Student: The target is an MmcQ-like protein from Pseudomonadota: MPQTPHQRAEAELTKHCLTFPETSAGPGWQTTRGLYVRQKMFCVFGAKGEPLNELTVIMKLPISAEMAAELPFVREARGWFKQHNWVTAHFGSSDDVLAEIETLKGWLKQSYVAVAPKKLGRMLP

The starting binder is this nanobody: QLQLVESGGGLVQAGGSMRLSCAASRNIINYEVGWHRQAPGKQRELVAKILDDYTEYADSVKGRFTISRDNTKNTVYLQMNSLKVEDTAVYYCAAFIPVDDDDYWGQGTQVTVSS

Computed backbone of the complex, before any changes:
């Protein structure tokens, strides 16, 4: 079965983030997929019951959260996650997630830097 | 997939102390975790919650209860001091995530404070 654009985007973003120091991939919440620096999550892909032609990405954006909230594919996180600049991006079946790959890579770098110990964040270009 | 198991409840005299534990089946550093309680005939209420180093308490327990977390043991604690009869309830551990409506709940532990 061919991959959806959303599956391809997740794979590309995962490959990109795994180049960051001391990252690993593992289970997120419920059936989601997480990216970690050491023990701390900086990215979650997916949501409960999400079809293969949709993609949710959750990240910490201390710099971009307010600006990102103006975009049509961005939703606010709930509760204390919202208060701590966690942002949910959601790409439905008709959304062009591949067109946003470079934006998402930049945001995931921001999230990694926000979550990682300062020494590791300073190692990124 | 996250499972939460409460322990540490039981019978205690008013004015006494008790510590509840909530053991998680995996790392909880990235979850908002809290204690809720439900007394007979009452609605379930938030007691305390923790995310990172931020805590929040119900007014009725401020200064008497302390929530804490040991991420190396995947465990959240509720230290309860100066217990009152009105603290009698089933205490539930709950974990919250930002994406889904589903919270994770334990089965609860009974705390009974006798006068």
């Amino acid at each position: 079965m061919p991959q959806t654009p959303h599956q391809r985007a997740e794979a590309e973003l995962t490959k990109h983030c795994l180049t960051f120091p001391e990252t690993s991939a593992g289970p997120g919440w419920q059936t989601t997929r997480g990216l970690y620096v050491r023990q701390k999550m900086f990215c979650v892909f997916g949501a409960k019951g999400e079809p293969l032609n949709e993609l949710t990405v959750i990240m910490k954006l201390p710099i971009s959260a307010e600006m990102a909230a103006e975009l049509p594919f961005v939703r606010e996180a709930r509760g204390w996650f919202k208060q701590h600049n966690w942002v949910t991006a959601h790409f439905g079946s008709s959304d062009d997630v591949l067109a946003e790959i470079e934006t998402l890579k930049g945001w995931l770098k921001q999230s990694y830097v926000a979550v990682a110990p300062k020494k590791l964040g300073r190692m990124l270009p | 997939q996250l499972q939460l198991v409460e322990s540490g409840g039981g019978l205690v005299q008013a004015g006494g102390s008790m510590r509840l534990s909530c053991a998680a089946s995996r790392n909880i550093i990235n979850y908002e975790v809290g204690w809720h309680r439900q007394a007979p005939g009452k609605q379930r209420e938030l007691v305390a919650k923790i995310l990172d180093d931020y805590t929040e308490y119900a007014d009725s327990v401020k200064g008497r209860f302390t929530i804490s977390r040991d991420n190396t043991k995947n465990t959240v604690y509720l230290q309860m001091n100066s217990l009152k009869v009105e603290d009698t309830a089933v205490y539930y551990c709950a974990a919250f995530i930002p994406v889904d409506d589903d919270d994770y709940w334990g089965q609860g532990t009974q705390v009974t404070v006798s006068s």

Every structure and binding outcome here comes from computation rather than experiment. What happens with the binder substitutions proline 98 to serine and aspartate 101 to threonine?

Tutor: Computed binding goes down sharply. In the binder's CDR3 loop, Pro98 rests against target Trp29, Ile58 and Phe81, while Asp101 forms a salt bridge with target Arg78. The variant cannot be placed reliably, so the loss of these contacts is only a plausible cause. The starting design remains our reference.

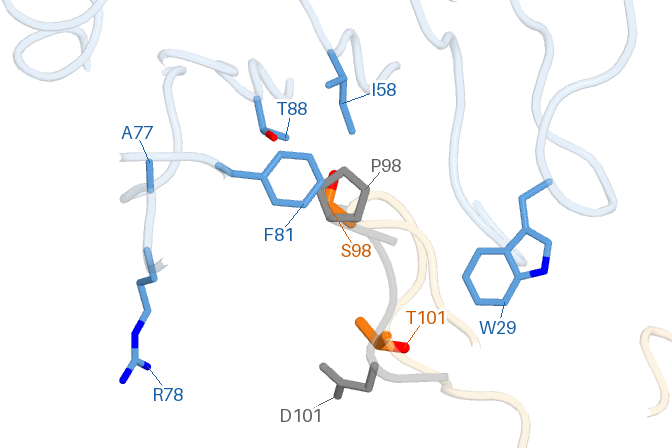
Proline 98 to serine and aspartate 101 to threonine, with old side chains gray, new ones orange, and target residues, including Trp29, Arg78 and Phe81, blue. Each close-up shows one of several predicted models, with close polar atoms joined by dashes; only those that persist from model to model count as bonds in the text.

Student: What about aspartate 101 to proline alone?

Tutor: Predicted binding is essentially unchanged, so the reference stays. Proline only grazes target Arg78, and binder Arg26 loses its hydrogen bond to the backbone of target Gly28. The salt bridge from position 101 appears dispensable.

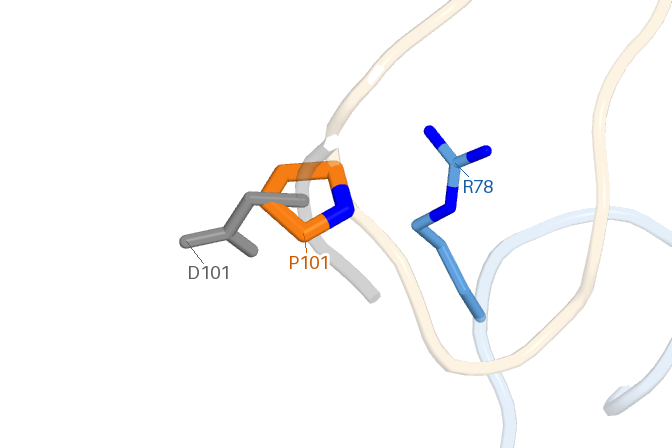
Aspartate 101 to proline, beside target Arg78.

Student: And isoleucine 29 to valine with glutamate 56 to serine?

Tutor: The pair is predicted to be harmless but brings no gain, and is not kept. Val29 in CDR1 still leans on target Lys40, and Ser56 in CDR2 still meets target Trp80, so smaller side chains seem sufficient for both contacts.

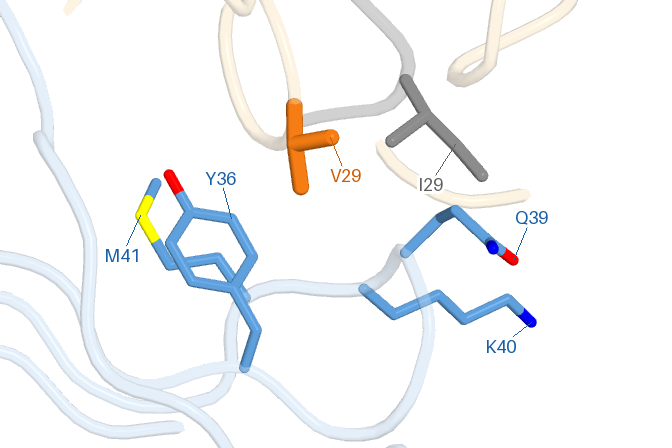
Isoleucine 29 to valine, near target Tyr36, Gln39, Lys40 and Met41.

Student: How does isoleucine 50 to valine fare?

Tutor: It is expected to help, and this variant becomes the reference. Either side chain at this CDR2 position hardly reaches target Trp80. Elsewhere, binder Asn30 gains a hydrogen bond to the backbone of target Gln39, so the benefit may be indirect.

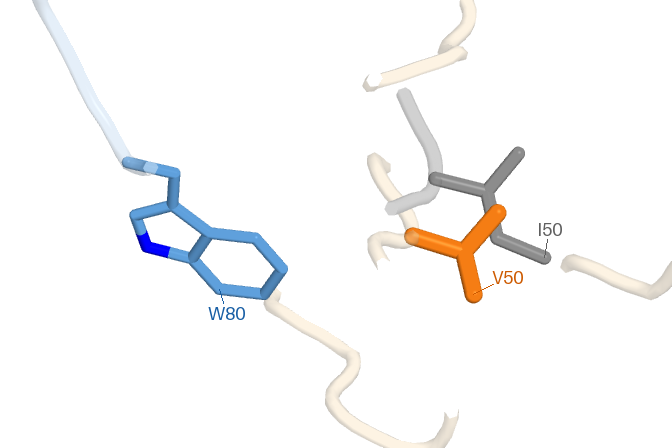
Isoleucine 50 to valine, with target Trp80.

Student: What about asparagine 30 to tyrosine with tyrosine 54 to serine?

Tutor: Predicted binding is reduced. Binder Asn30 hydrogen-bonds to the target backbone at Gln39 and Met41, and Tyr54 lies against target Trp80 and His84. A bulky ring may be unable to replace the small amide, but there is no dependable model of the variant, and either substitution could be responsible.

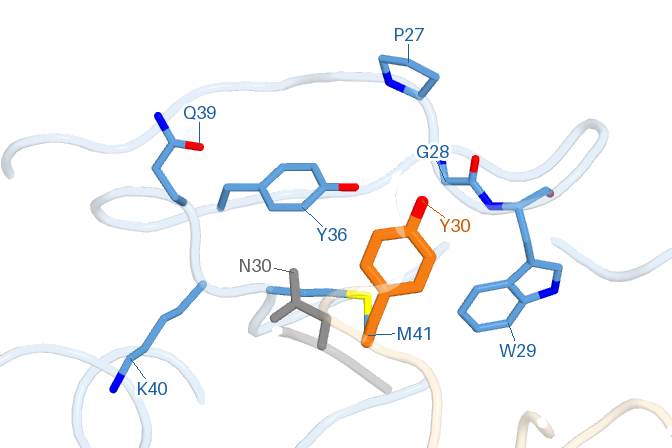
Asparagine 30 to tyrosine, near target Trp29, Gln39 and Met41.

Student: Lysine 49 to leucine with proline 98 to tyrosine?

Tutor: That is predicted to be very damaging. Binder Lys49 lies along target Trp80, while Pro98 now adds a backbone hydrogen bond with target Arg78 to its nonpolar contacts. Tyrosine may fit poorly where the compact proline sits, though the new contacts are uncertain and Leu49 may contribute.

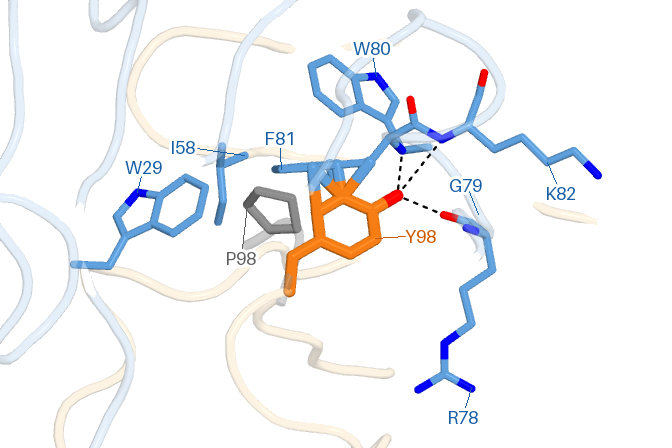
Proline 98 to tyrosine, among target Trp29, Ile58, Arg78 and Phe81.

Student: What do valine 99 to isoleucine and aspartate 103 to glutamate do?

Tutor: They are expected to hurt badly. Both original residues hold target Arg78, Val99 through its backbone and Asp103 through a salt bridge. Each substitution adds just one carbon, yet no convincing complex emerges, which suggests tight spacing at one or both positions.

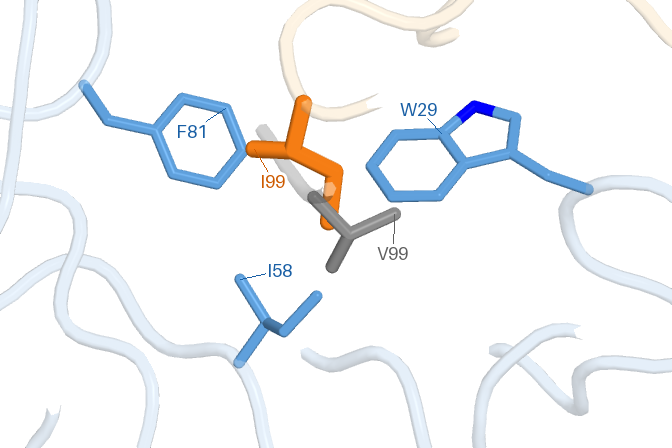
Valine 99 to isoleucine, near target Trp29, Ile58 and Phe81.

Student: And proline 98 to glutamate with aspartate 100 to tryptophan?

Tutor: Computed binding drops steeply. Binder Asp100 only brushes target Arg78, whereas Pro98 occupies a hydrophobic patch where burying a charge should be costly. That remains an inference, since the variant's placement is unreliable and tryptophan also adds bulk.

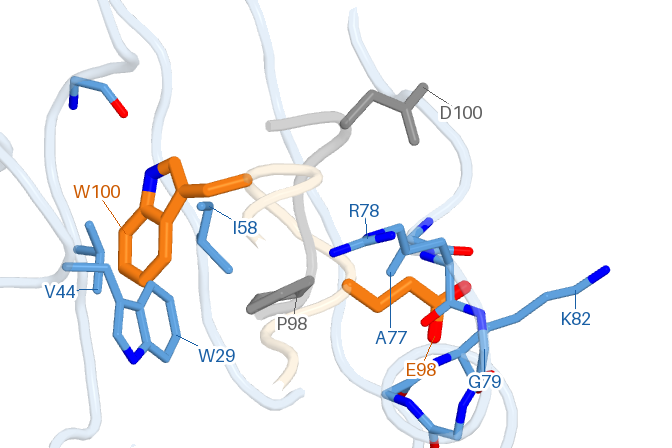
Proline 98 to glutamate and aspartate 100 to tryptophan, overlaid on the reference pose near target Trp29, Ile58, Arg78 and Phe81.

Student: What about isoleucine 97 to phenylalanine?

Tutor: By itself, it is predicted to be very harmful. Binder Ile97 presses against target Trp29, and its backbone hydrogen-bonds to target Arg78. The new arrangement is unresolved, but the site seems to suit a branched aliphatic side chain better than a larger, flat ring.

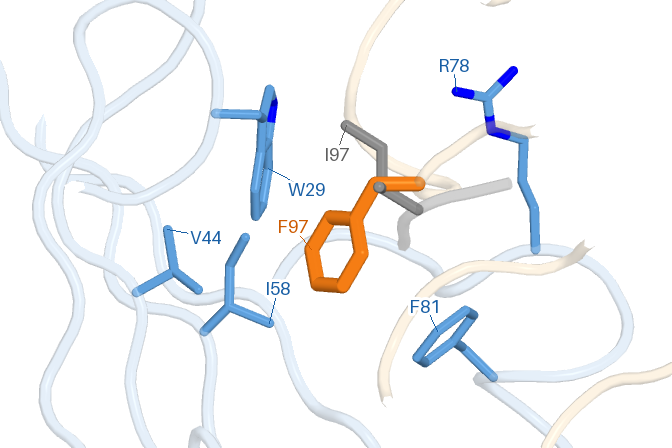
Isoleucine 97 to phenylalanine, near target Trp29, Arg78 and Phe81.

Student: Valine 50 back to isoleucine, with valine 99 to phenylalanine?

Tutor: Predicted binding is greatly reduced. The first substitution undoes an earlier gain. The second puts a ring where the binder's backbone bonds to target Arg78 and might displace the loop, although no trustworthy structure confirms this.

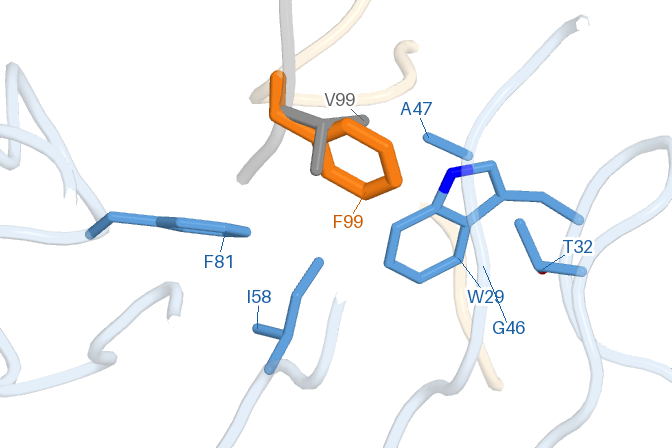
Valine 99 to phenylalanine, near target Trp29, Ile58 and Phe81.

Student: How about valine 99 to tyrosine with aspartate 103 to glutamate?

Tutor: Again, computed binding goes far down. Both positions contact target Arg78 in the reference, and the variant has no clear bound arrangement. Because Glu103 also accompanies Ile99, bulk at 99 cannot be separated from a longer acid at 103.

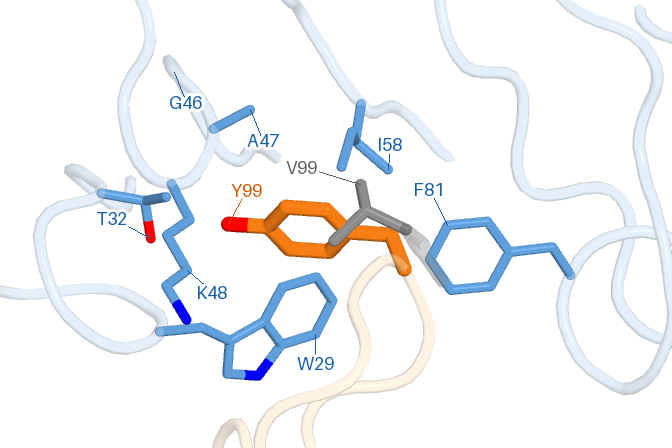
Valine 99 to tyrosine, near target Trp29, Lys48, Ile58 and Phe81.

Student: And isoleucine 28 to valine with glutamate 56 to lysine?

Tutor: This pair is predicted to be advantageous, and both enter the reference. Binder position 28 makes no lasting target contact, and position 56 touches target Trp80 before and after. Lysine can interact favorably with an aromatic face, but the contacts themselves do not explain the gain.

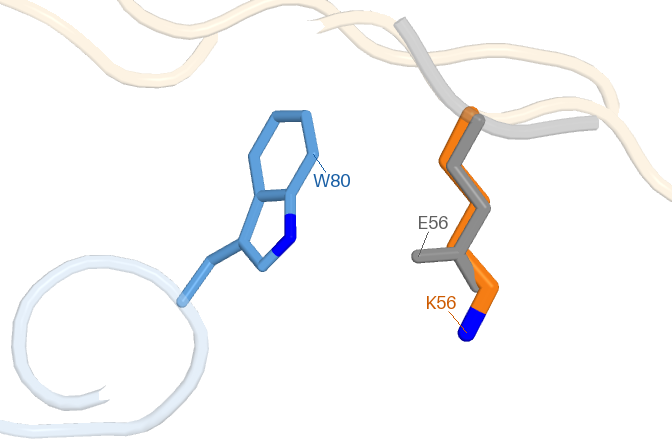
Glutamate 56 to lysine, beside target Trp80.

Student: What about valine 99 to phenylalanine with aspartate 100 to glutamate?

Tutor: They are expected to hurt severely. In this reference, Val99 only skims target Ile58 and Thr88, and Asp100 scarcely meets target Arg78. Such light contacts explain little, and the variant's own are uncertain. Still, every variant enlarging residue 99 fares much worse, always alongside another substitution.

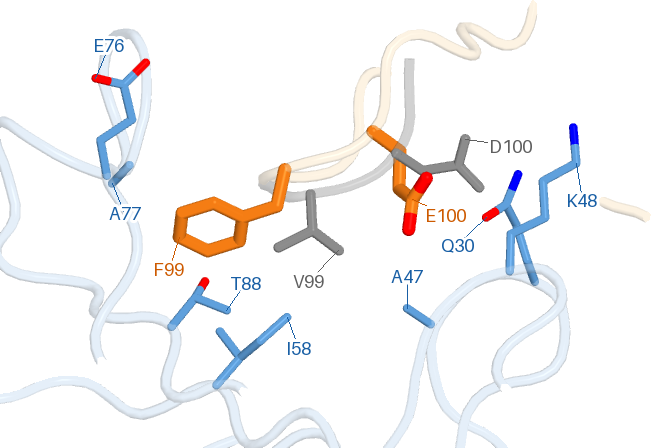
Valine 99 to phenylalanine and aspartate 100 to glutamate, near target Lys48, Ile58 and Thr88.

Student: Aspartate 52 to glutamate with tyrosine 54 to lysine?

Tutor: Predicted binding is improved, making this the reference. Glu52 keeps the salt bridge to target Lys60 and, perhaps through its longer reach, also meets target His84 and hydrogen-bonds to target Trp86. Lys54 preserves the contacts with target Trp80 and His84, while binder Asn30 loses contact with target Lys40. Neither substitution is assessed alone.

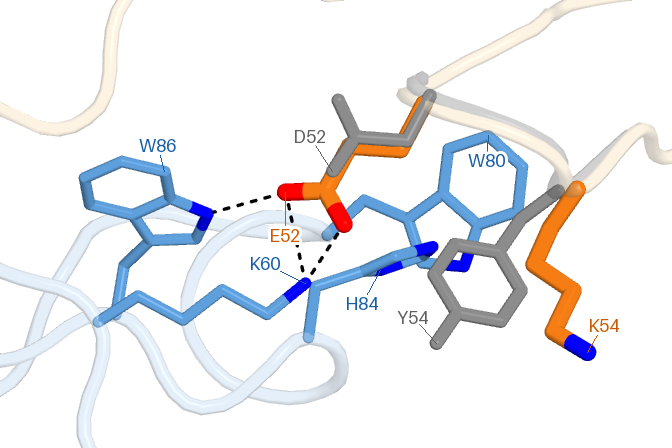
Aspartate 52 to glutamate and tyrosine 54 to lysine, with target Lys60, Trp80, His84 and Trp86.

Student: And lysine 54 to serine with phenylalanine 96 to serine?

Tutor: Computed binding goes up, and both are carried forward. Ser54 still touches target Trp80 and now hydrogen-bonds to target His84, while binder position 96 stays at the fringe of target Arg78 and Phe81. Binder Arg26 gains a hydrogen bond to target Tyr36, though Ile97 loses its backbone bond to target Arg78 and Asp102 its salt bridge to target Lys48. Credit cannot be divided, but Ser54's acceptance here hints that Tyr30 causes the earlier pair's decline.

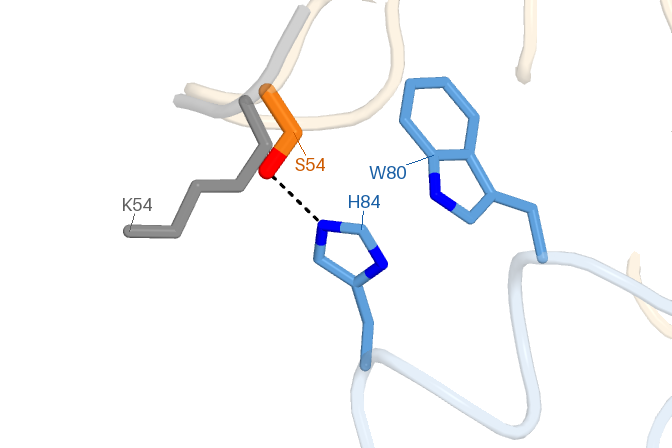
Lysine 54 to serine, beside target Trp80 and His84.

Student: What about isoleucine 29 to methionine with asparagine 30 to threonine?

Tutor: The pair is predicted to be harmful, so the reference stands. Met29 largely loses touch with target Lys40. Thr30 contacts target Trp29 and Met41 but lacks asparagine's hydrogen bonds to the target backbone at Gln39 and Met41, plausibly because its hydroxyl cannot stand in for the amide. Binder Arg26 also loses its bond to target Tyr36.

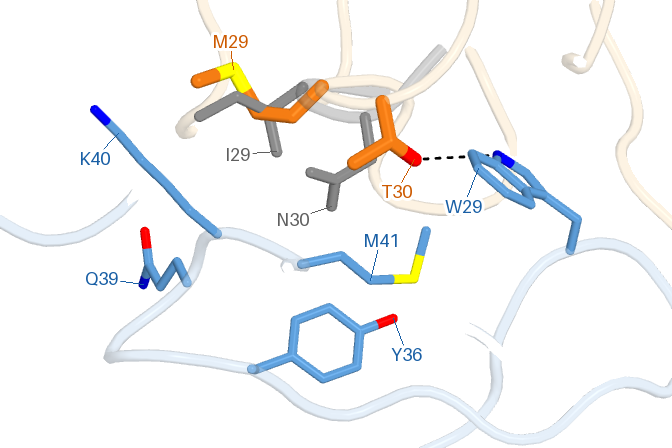
Isoleucine 29 to methionine and asparagine 30 to threonine, near target Trp29, Gln39, Lys40 and Met41.

Student: Which design is best overall?

Tutor: It is the current reference, carrying Val28, Val50, Glu52, Ser54, Lys56 and Ser96. Its predicted binding is greatly improved over the start, with moderate confidence in the modelled interface. Its sequence is: QLQLVESGGGLVQAGGSMRLSCAASRNVINYEVGWHRQAPGKQRELVAKVLEDSTKYADSVKGRFTISRDNTKNTVYLQMNSLKVEDTAVYYCAASIPVDDDDYWGQGTQVTVSS

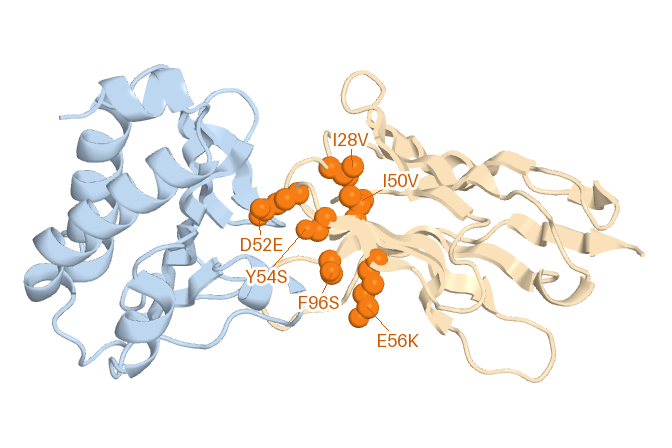
The final complex, with the target pale blue, the binder pale orange, and side chains that differ from the start as orange spheres.

Student: So what does this target want from a binder?

Tutor: The predictions favor compact, nonpolar CDR3 residues, Ile97, Pro98 and Val99, against the patch formed by target Trp29, Ile58 and Phe81, with binder Asp103 pairing with target Arg78. In CDR1, they favor Asn30's amide bonding to the target backbone. In CDR2, Lys49, Leu51 and Lys56 cover target Trp80, Glu52 reaches target Lys60 and Trp86, and a small polar Ser54 meets target His84, with valine preferred to isoleucine at 50.

They argue against phenylalanine at binder position 97 and, from paired substitutions only, against replacing Pro98 or Asn30, enlarging Val99, or lengthening Asp100 or Asp103.